# Mutations in an antibody Fv directed at human protocadherin-16

The target is a cadherin domain of human protocadherin-16: PQARAALQVPEHTAFGTRYPLEPARDADAGRLGTQGYALSGDGAGETFRLETRPGPDGTPVPELVVTGELDRENRSHYMLQLEAYDGGSPPRRAQALLDVTLLDINDHAPAF

The starting Fv, with heavy (HC) and light (LC) chains each numbered sequentially, is: VH: EVQLVQSGAEVKKPGESLRISCKGSGYTFTEYLITWVRQMPGKGLEWMGRINLYNSNINYSPSFQGHVTISADKSISTAYLQWSSLKASDTAMYYCARGTANHPFAFGYWGQGTLVTVSS VL: DIQMTQSPSSLSASVGDRVTITCRASQSIGKDLNWYQQKPGKAPKLLIYAAKYLQSGVPSRFSGSGSGTDFTLTISSLQPEDFATYYCQQYKDYTNLTFGQGTKVEIK

Modelled complex:
Amino acid sequence: PQARAALQVPEHTAFGTRYPLEPARDADAGRLGTQGYALSGDGAGETFRLETRPGPDGTPVPELVVTGELDRENRSHYMLQLEAYDGGSPPRRAQALLDVTLLDINDHAPAF
Amino acid sequence: EVQLVQSGAEVKKPGESLRISCKGSGYTFTEYLITWVRQMPGKGLEWMGRINLYNSNINYSPSFQGHVTISADKSISTAYLQWSSLKASDTAMYYCARGTANHPFAFGYWGQGTLVTVSS
Amino acid sequence: DIQMTQSPSSLSASVGDRVTITCRASQSIGKDLNWYQQKPGKAPKLLIYAAKYLQSGVPSRFSGSGSGTDFTLTISSLQPEDFATYYCQQYKDYTNLTFGQGTKVEIK
């Protein structure tokens, strides 16, 4: 079974907002992101962009960056694929589904 | 904007050394790979190898292993391709390239190319 | 290493024609294939990544399909600016990337 991660993002989230993703989790996976991460699926490159930041231990940490308009009435869900490529010997790849669900802005309204 | 700017055209004789450069700007240089691609006159594209600027790991195509050296100077955001002893068969256009933000092996950014001419 | 063979080597077509270029891998590469366009004197331009996804800024007349060993780049209605050489590139073996030999598209 393919690894799966879920992310809930409010609609109308500002451009440039970042969501850290879990790095690849295999024992060798500390190096799975050493050659980079890829993001694919409908919405990749138009609505979401992938960036990588140094983590606390220096290991690259992937982040999902909002680069397009998030309007739940147009589209409430994105199924993206995250892949990690390492530089190990032998080289290995890992992949995970990234399930992005847009939240209604009223889901964040204050409670009385 | 992301830019890769390569050094200018070179005319050399066989046996001479050469180092050409690729300077990245408009992004965090150490977060990406830089790839080198050769195109011989009238021929297709050939992947030569790449350097991972985050950890300095280098991969070479088997066809180029031992024939060129890939390196970088992170302090000036510059990758290098170099020969210790050029051959006439090294005459080609050389490109550097970087992956898109979403894909390290899909080359969305390219330098303008460096023409290297090696003639006896 | 994984060899990529493109067909045809060249073709001539008229503006408005549907053009199909194929790329065959010497072993299965899954979806790990990109397509590039190169015009004379210019660096290559990424068109399609991961077999079927259109790169940002690329006209929708370009599309990609296929998986495994057989891949297709289609231009649904050829335009004058589509005169170029097209290359496929596998990254299944991302430690030894390879390109196809190219397909030259000429406008009649």

All structures and changes in binding described here are computed, not measured.

## LC D32L/Y91S/Y94K

Predicted binding is far weaker for this variant, and no reliable complex emerges. In the parent sequence, LC D32 forms a salt bridge with target R93, LC Y91 grazes target Y85 and R93, and LC Y94 lies against target Y85 and P91 while hydrogen-bonding to the backbone of D86 and R92. Removing the acid and replacing that ring with lysine probably suits the surroundings of an arginine poorly.

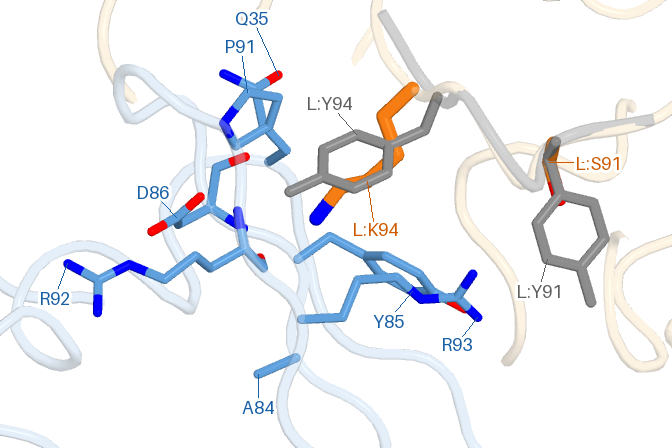
LC Y94K/Y91S, overlaid on the parent pose near target Y85, P91 and R93, with old side chains gray, new ones orange and target residues blue. These views use one predicted model apiece and draw its polar contacts as dashes; a bond that most other predictions lack is treated as absent in the text.

## HC N55Q/H103L/F105I

Predicted affinity falls steeply, leaving the binding mode uncertain. HC N55 only skims target T34, whereas HC H103 and F105 in CDR-H3 rest on target A38 and Y85, respectively. Branched aliphatic side chains may be poor substitutes for these flat rings, although neither replacement is tested alone.

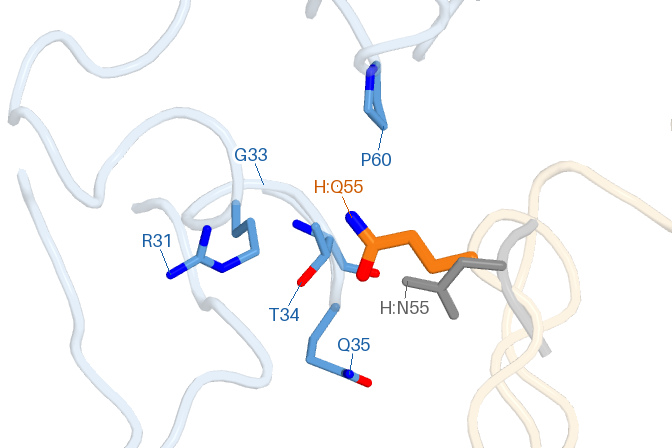
HC N55Q, overlaid on the parent pose near target T34 and Q35.

## HC N102D and LC Y49F/K92V

These mutations are predicted to weaken binding greatly. HC N102 pairs its backbone with that of target L39, contacts target R49 and hydrogen-bonds to the backbone of target L50. LC Y49 is peripheral, and LC K92 sits near the like-charged target R93. Aspartate lacks the amide donor of asparagine, a possible cause that remains unchecked without a dependable structure.

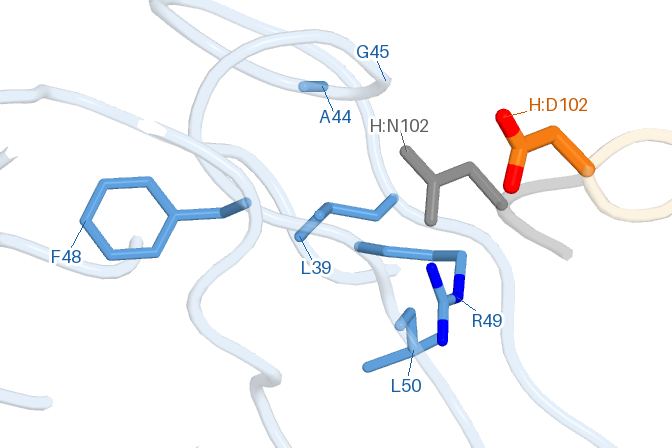
HC N102D beside target L39, R49 and L50.

## HC R50D/N52R and LC D32E

The result is a large predicted loss, with no trustworthy placement of the Fv. In the parent CDR-H2, HC R50 hydrogen-bonds to target Q35 and HC N52 to the backbone of target T34. A charge reversal and a bulky arginine could disrupt both, while the longer LC E32 might misalign the salt bridge to target R93.

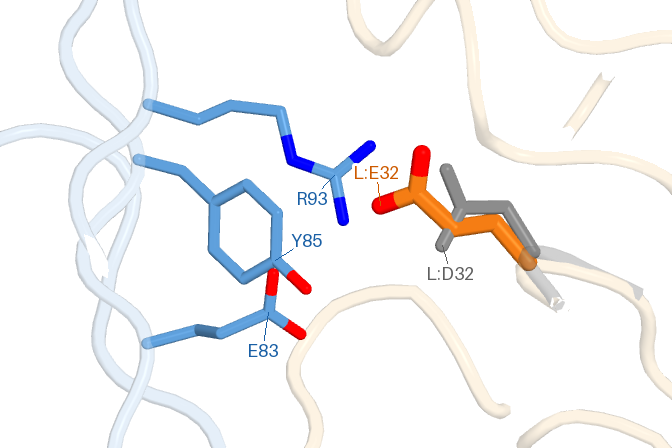
LC D32E, overlaid on the parent pose near target E83, Y85 and R93.

## HC E31Y/N57D/P104V

Predicted affinity rises, and this variant becomes the parent sequence. HC V104 retains the contacts with target G36 and Y85, gives up A38, and adds a backbone hydrogen bond with target Y37. Unlike proline, valine has a backbone NH, which plausibly helps CDR-H3 pair with this strand. In CDR-H1, HC Y31 rests on target R53 and P54, which glutamate scarcely reached, while HC D57 remains marginal.

The gain belongs to the three mutations jointly. It comes despite the loss of the HC R50 hydrogen bond to target Q35, and of packing by HC N102 on target L39 and LC Y94 on target R93.

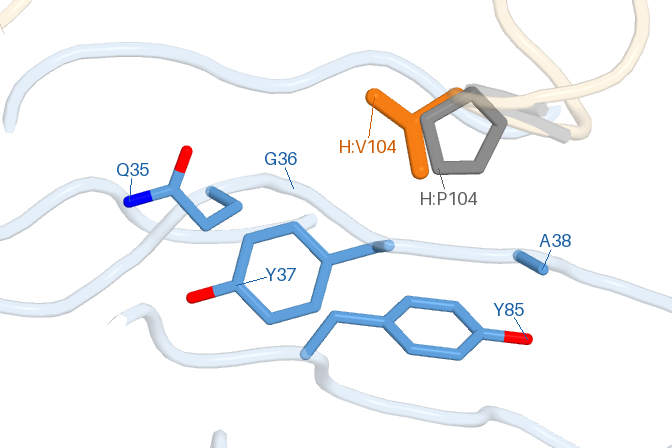
HC P104V beside target G36, Y37 and Y85.

## HC Y31Q/H103V and LC K92Y

Relative to the new parent sequence, predicted binding is much weaker. The HC mutations remove the rings that cover target R53, P54 and A38, while LC K92 had only a glancing contact with target R93. Lost HC packing is a reasonable explanation, but the modelled complex is too uncertain to confirm it.

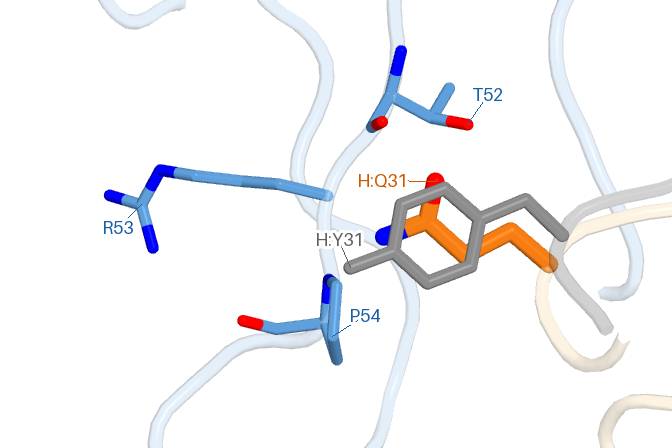
HC Y31Q beside target T52, R53 and P54.

## HC V104L and LC K31Y/Y53N

Predicted affinity decreases sharply, and no clear binding mode is found. Leucine may crowd the site where HC V104 meets target G36 and Y85. The LC also loses the charge by which its K31 pairs with target E83, along with the Y53 ring that lies on target S40.

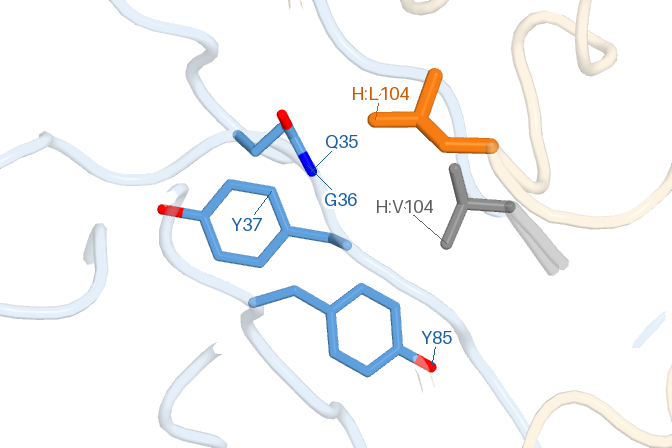
HC V104L beside target G36, Y37 and Y85.

## HC Y54T/A101V and LC Y53H

This combination brings a heavy predicted loss. In the parent sequence, HC Y54 contacts target P60, HC A101 target R49, and LC Y53 target S40. Shrinking both tyrosines may sacrifice packing, and a branched valine may strain CDR-H3, though the new contacts cannot be assigned.

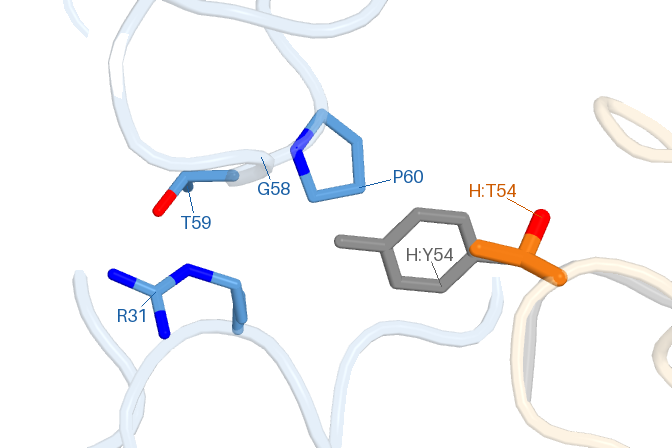
HC Y54T, overlaid on the parent pose near target G58, T59 and P60.

## LC Y49I/Y91L/K92D

Predicted binding is again far weaker, without a credible pose. The original residues touch the target only lightly: LC Y49, in the framework, at target L39 and A44, and LC Y91 and K92 around target R93. These contacts do not explain the result, since an acid near arginine might even seem favorable.

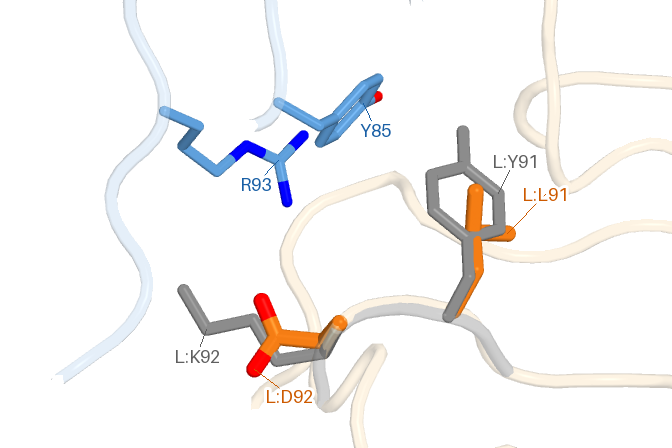
LC Y91L/K92D, overlaid on the parent pose near target Y85 and R93.

## HC Y31V and LC K31L/Y53D

Predicted affinity falls a long way, and the Fv cannot be placed with confidence. Valine is probably too short to cover target R53 and P54 as HC Y31 does. LC K31L removes the salt bridge to target E83, and LC Y53D exchanges the ring at target S40 for a charge that would be costly to bury.

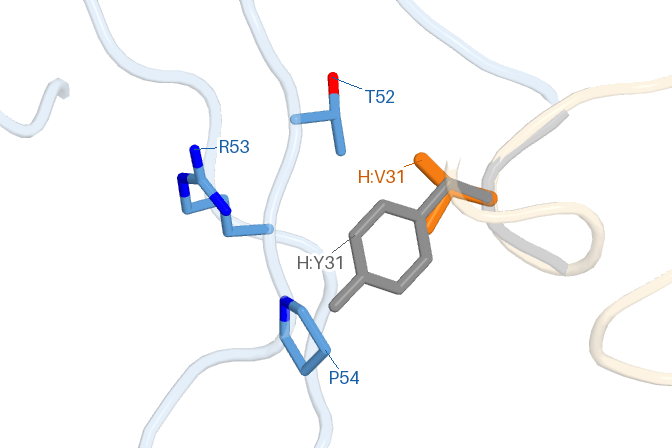
HC Y31V, overlaid on the parent pose near target R53 and P54.

## HC Y31Q/D57G/A101P

Predicted binding is essentially unchanged, so the parent sequence is kept. HC Q31 contacts target P54 and P60 instead of R53 and P54, HC P101 meets target E51 where alanine met R49, and HC G57 just brushes target R31. Elsewhere, HC R50 regains its hydrogen bond to target Q35, and HC Y54 gains packing with target G58 and a hydrogen bond to T59.

These additions may offset the missing ring. HC Y31Q is thus tolerated in this setting, which suggests that its earlier loss depended on the accompanying mutations.

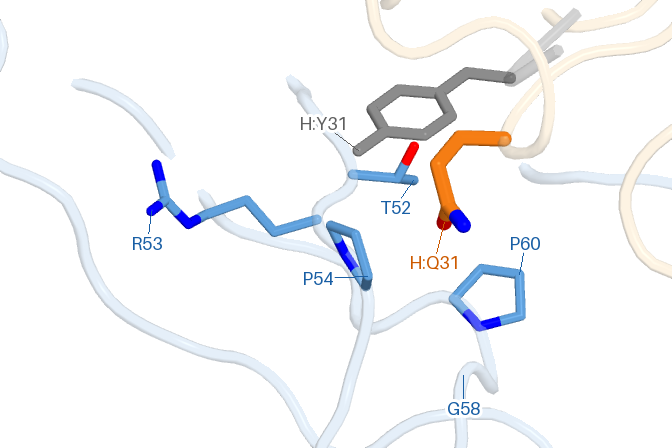
HC Y31Q beside target R53, P54 and P60.

## HC Y31F/N52L and LC Y94W

This variant is predicted to weaken binding severely. HC F31 still covers target R53 and P54 and adds T52. HC L52, however, merely lies against target Q35, whereas asparagine hydrogen-bonded to it and to the T34 backbone. LC W94 packs broadly and keeps the bond to the backbone of target D86 but loses that to R92. Extra nonpolar contact apparently does not repay the lost hydrogen bonds.

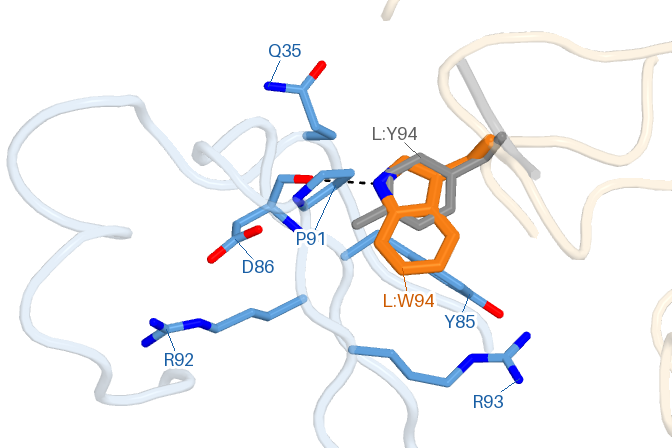
LC Y94W beside target Y85, D86, P91, R92 and R93.

## HC Y31N/Y54G/V104P

Predicted affinity decreases, though less drastically. Restoring proline at HC 104 removes the backbone hydrogen bond with target Y37, even as packing on target A38 returns. HC N31 trades ring packing for a hydrogen bond to the backbone of target T52, and HC G54 no longer reaches target P60. HC N102 and LC Y94 recover their packing on target L39 and R93, respectively. The net loss is consistent with a role for strand pairing, the two rings, or both.

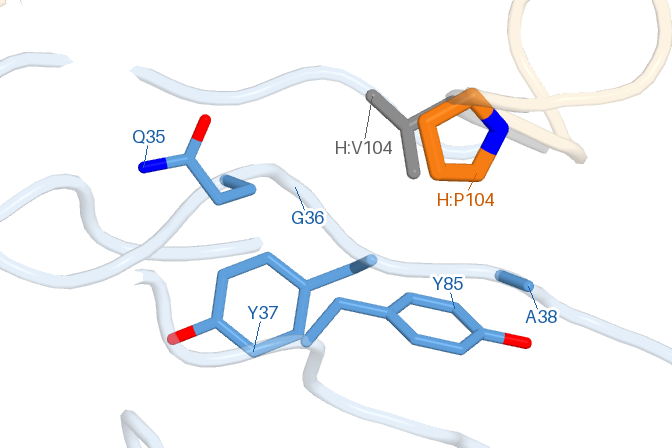
HC V104P beside target G36, Y37, A38 and Y85.

## HC Y54D/H103S/V104I

A large predicted loss follows, with the geometry of the complex unresolved. The rings of HC Y54 and H103, which met target P60 and A38, give way to small polar groups. HC I104 keeps a backbone NH, but its extra carbon may fit poorly against target G36 and Y85.

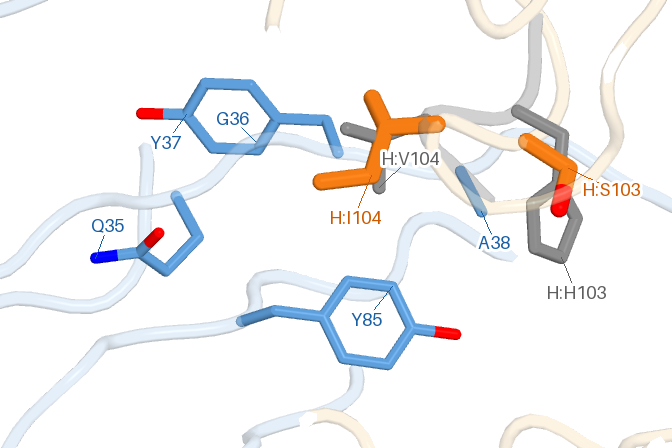
HC V104I/H103S, overlaid on the parent pose near target G36, Y37, A38 and Y85.

## HC Y54D/N102W and LC Y94D

Predicted binding is far weaker, and no convincing complex is obtained. Tryptophan may be too bulky where HC N102 bonds to the backbone of target L39 and L50. The aspartates also put charge where HC Y54 covered target P60 and LC Y94 covered target Y85 and P91, surfaces likely to prefer a ring.

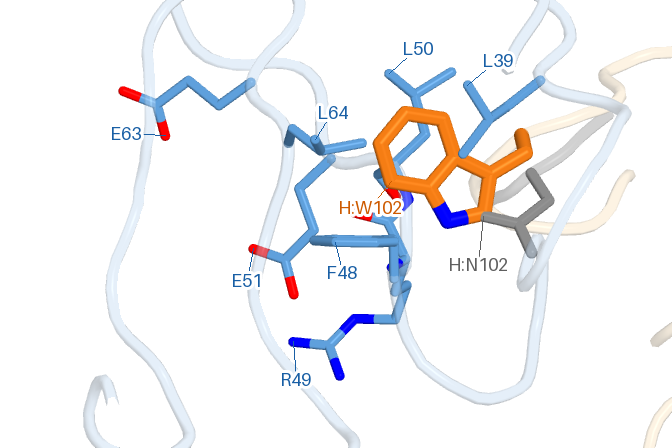
HC N102W, overlaid on the parent pose near target L39, R49 and L50.

## HC Y54I/V104S and LC Y49A

Predicted affinity falls markedly, and the pose is doubtful. Serine at HC 104 could still pair with the backbone of target Y37, but offers less nonpolar surface to G36 and Y85. Losing the HC Y54 ring at target P60 may add to the cost, and truncating framework residue LC Y49 could loosen neighboring loops.

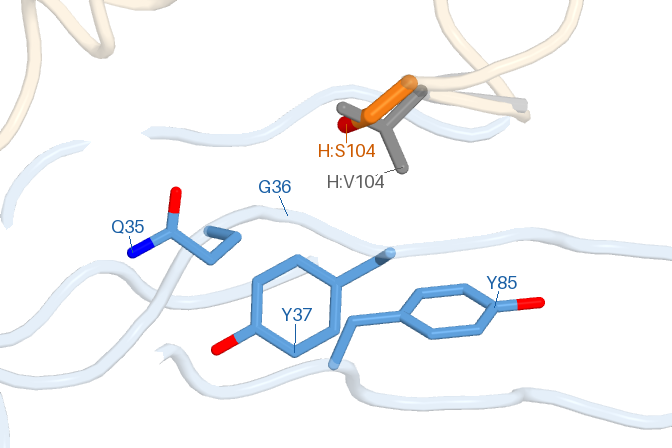
HC V104S, overlaid on the parent pose near target G36, Y37 and Y85.

## HC Y31R and LC S56K/Y94I

Together these mutations are predicted to weaken binding greatly, leaving no reliable structure. HC R31 would bring positive charge toward target R53, and LC I94 lacks both the ring and the hydroxyl of the tyrosine seated among target Y85, D86, P91 and R92. Either seems a likelier cause than the change at LC S56, which has no stable target contact.

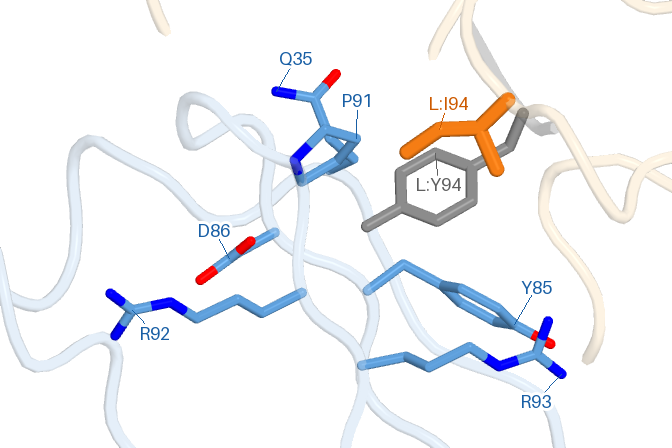
LC Y94I, overlaid on the parent pose near target Y85, D86, P91 and R92.

## HC F29Y/Y54F and LC K92Y

Predicted binding is stronger, and all three mutations are carried forward. HC F54 keeps a ring but shifts from target P60 to P54 and G58. LC Y92 hydrogen-bonds through its backbone to target R93 and removes a nearby positive charge. Its presence here suggests that LC K92Y alone did not cause the earlier loss with HC Y31Q/H103V.

HC Y29 makes only faint contact with target T52, R53 and P54, where phenylalanine had no steady contact. Nearby, however, HC Y31 gains packing on target Q35 and hydrogen bonds to the backbone of Q35 and T52, which may reflect a resettling of CDR-H1. The HC N52 bond to target T34 and the LC Y53 contact with target S40 are lost. No single mutation can be credited.

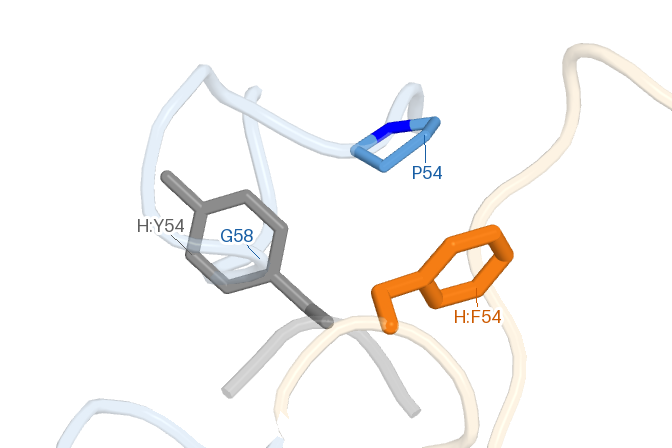
HC Y54F beside target P54 and G58, with the previous binder overlaid on the new pose.

## The resulting design and the preferences of the target

The best design carries HC F29Y/E31Y/Y54F/N57D/P104V and LC K92Y. Its interface is modelled with confidence, and its predicted binding is far stronger than that of the starting Fv.

Its sequence is: VH: EVQLVQSGAEVKKPGESLRISCKGSGYTYTYYLITWVRQMPGKGLEWMGRINLFNSDINYSPSFQGHVTISADKSISTAYLQWSSLKASDTAMYYCARGTANHVFAFGYWGQGTLVTVSS VL: DIQMTQSPSSLSASVGDRVTITCRASQSIGKDLNWYQQKPGKAPKLLIYAAKYLQSGVPSRFSGSGSGTDFTLTISSLQPEDFATYYCQQYYDYTNLTFGQGTKVEIK

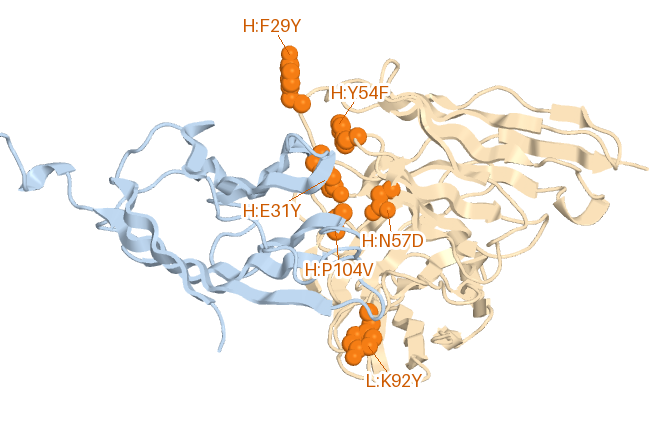
The final complex, with the target pale blue, the Fv pale orange and side chains that differ from the start as orange spheres.

The predictions favor a CDR-H3 that pairs with the backbone of the target strand at Y37 and L39. This suggests a compact amide at HC 102 and a small nonpolar residue with a free backbone NH, such as valine, at HC 104. Rings at HC 103 and 105 cover target A38 and Y85. On one flank, aromatic residues at HC 31 and 54 suit the surface around target P54, with hydrogen-bonding side chains at HC 50 and 52. On the other, tyrosine at LC 94 combines packing with hydrogen bonds to the target backbone, LC K31 and D32 complement target E83 and R93, and LC 92 accepts a tyrosine.

The predictions disfavor removing those salt bridges, replacing interface rings with small or charged groups, changing the size of HC V104, and exchanging hydrogen bonds for nonpolar bulk. Because every variant combines several mutations, these preferences are firmer for the combinations than for any single position.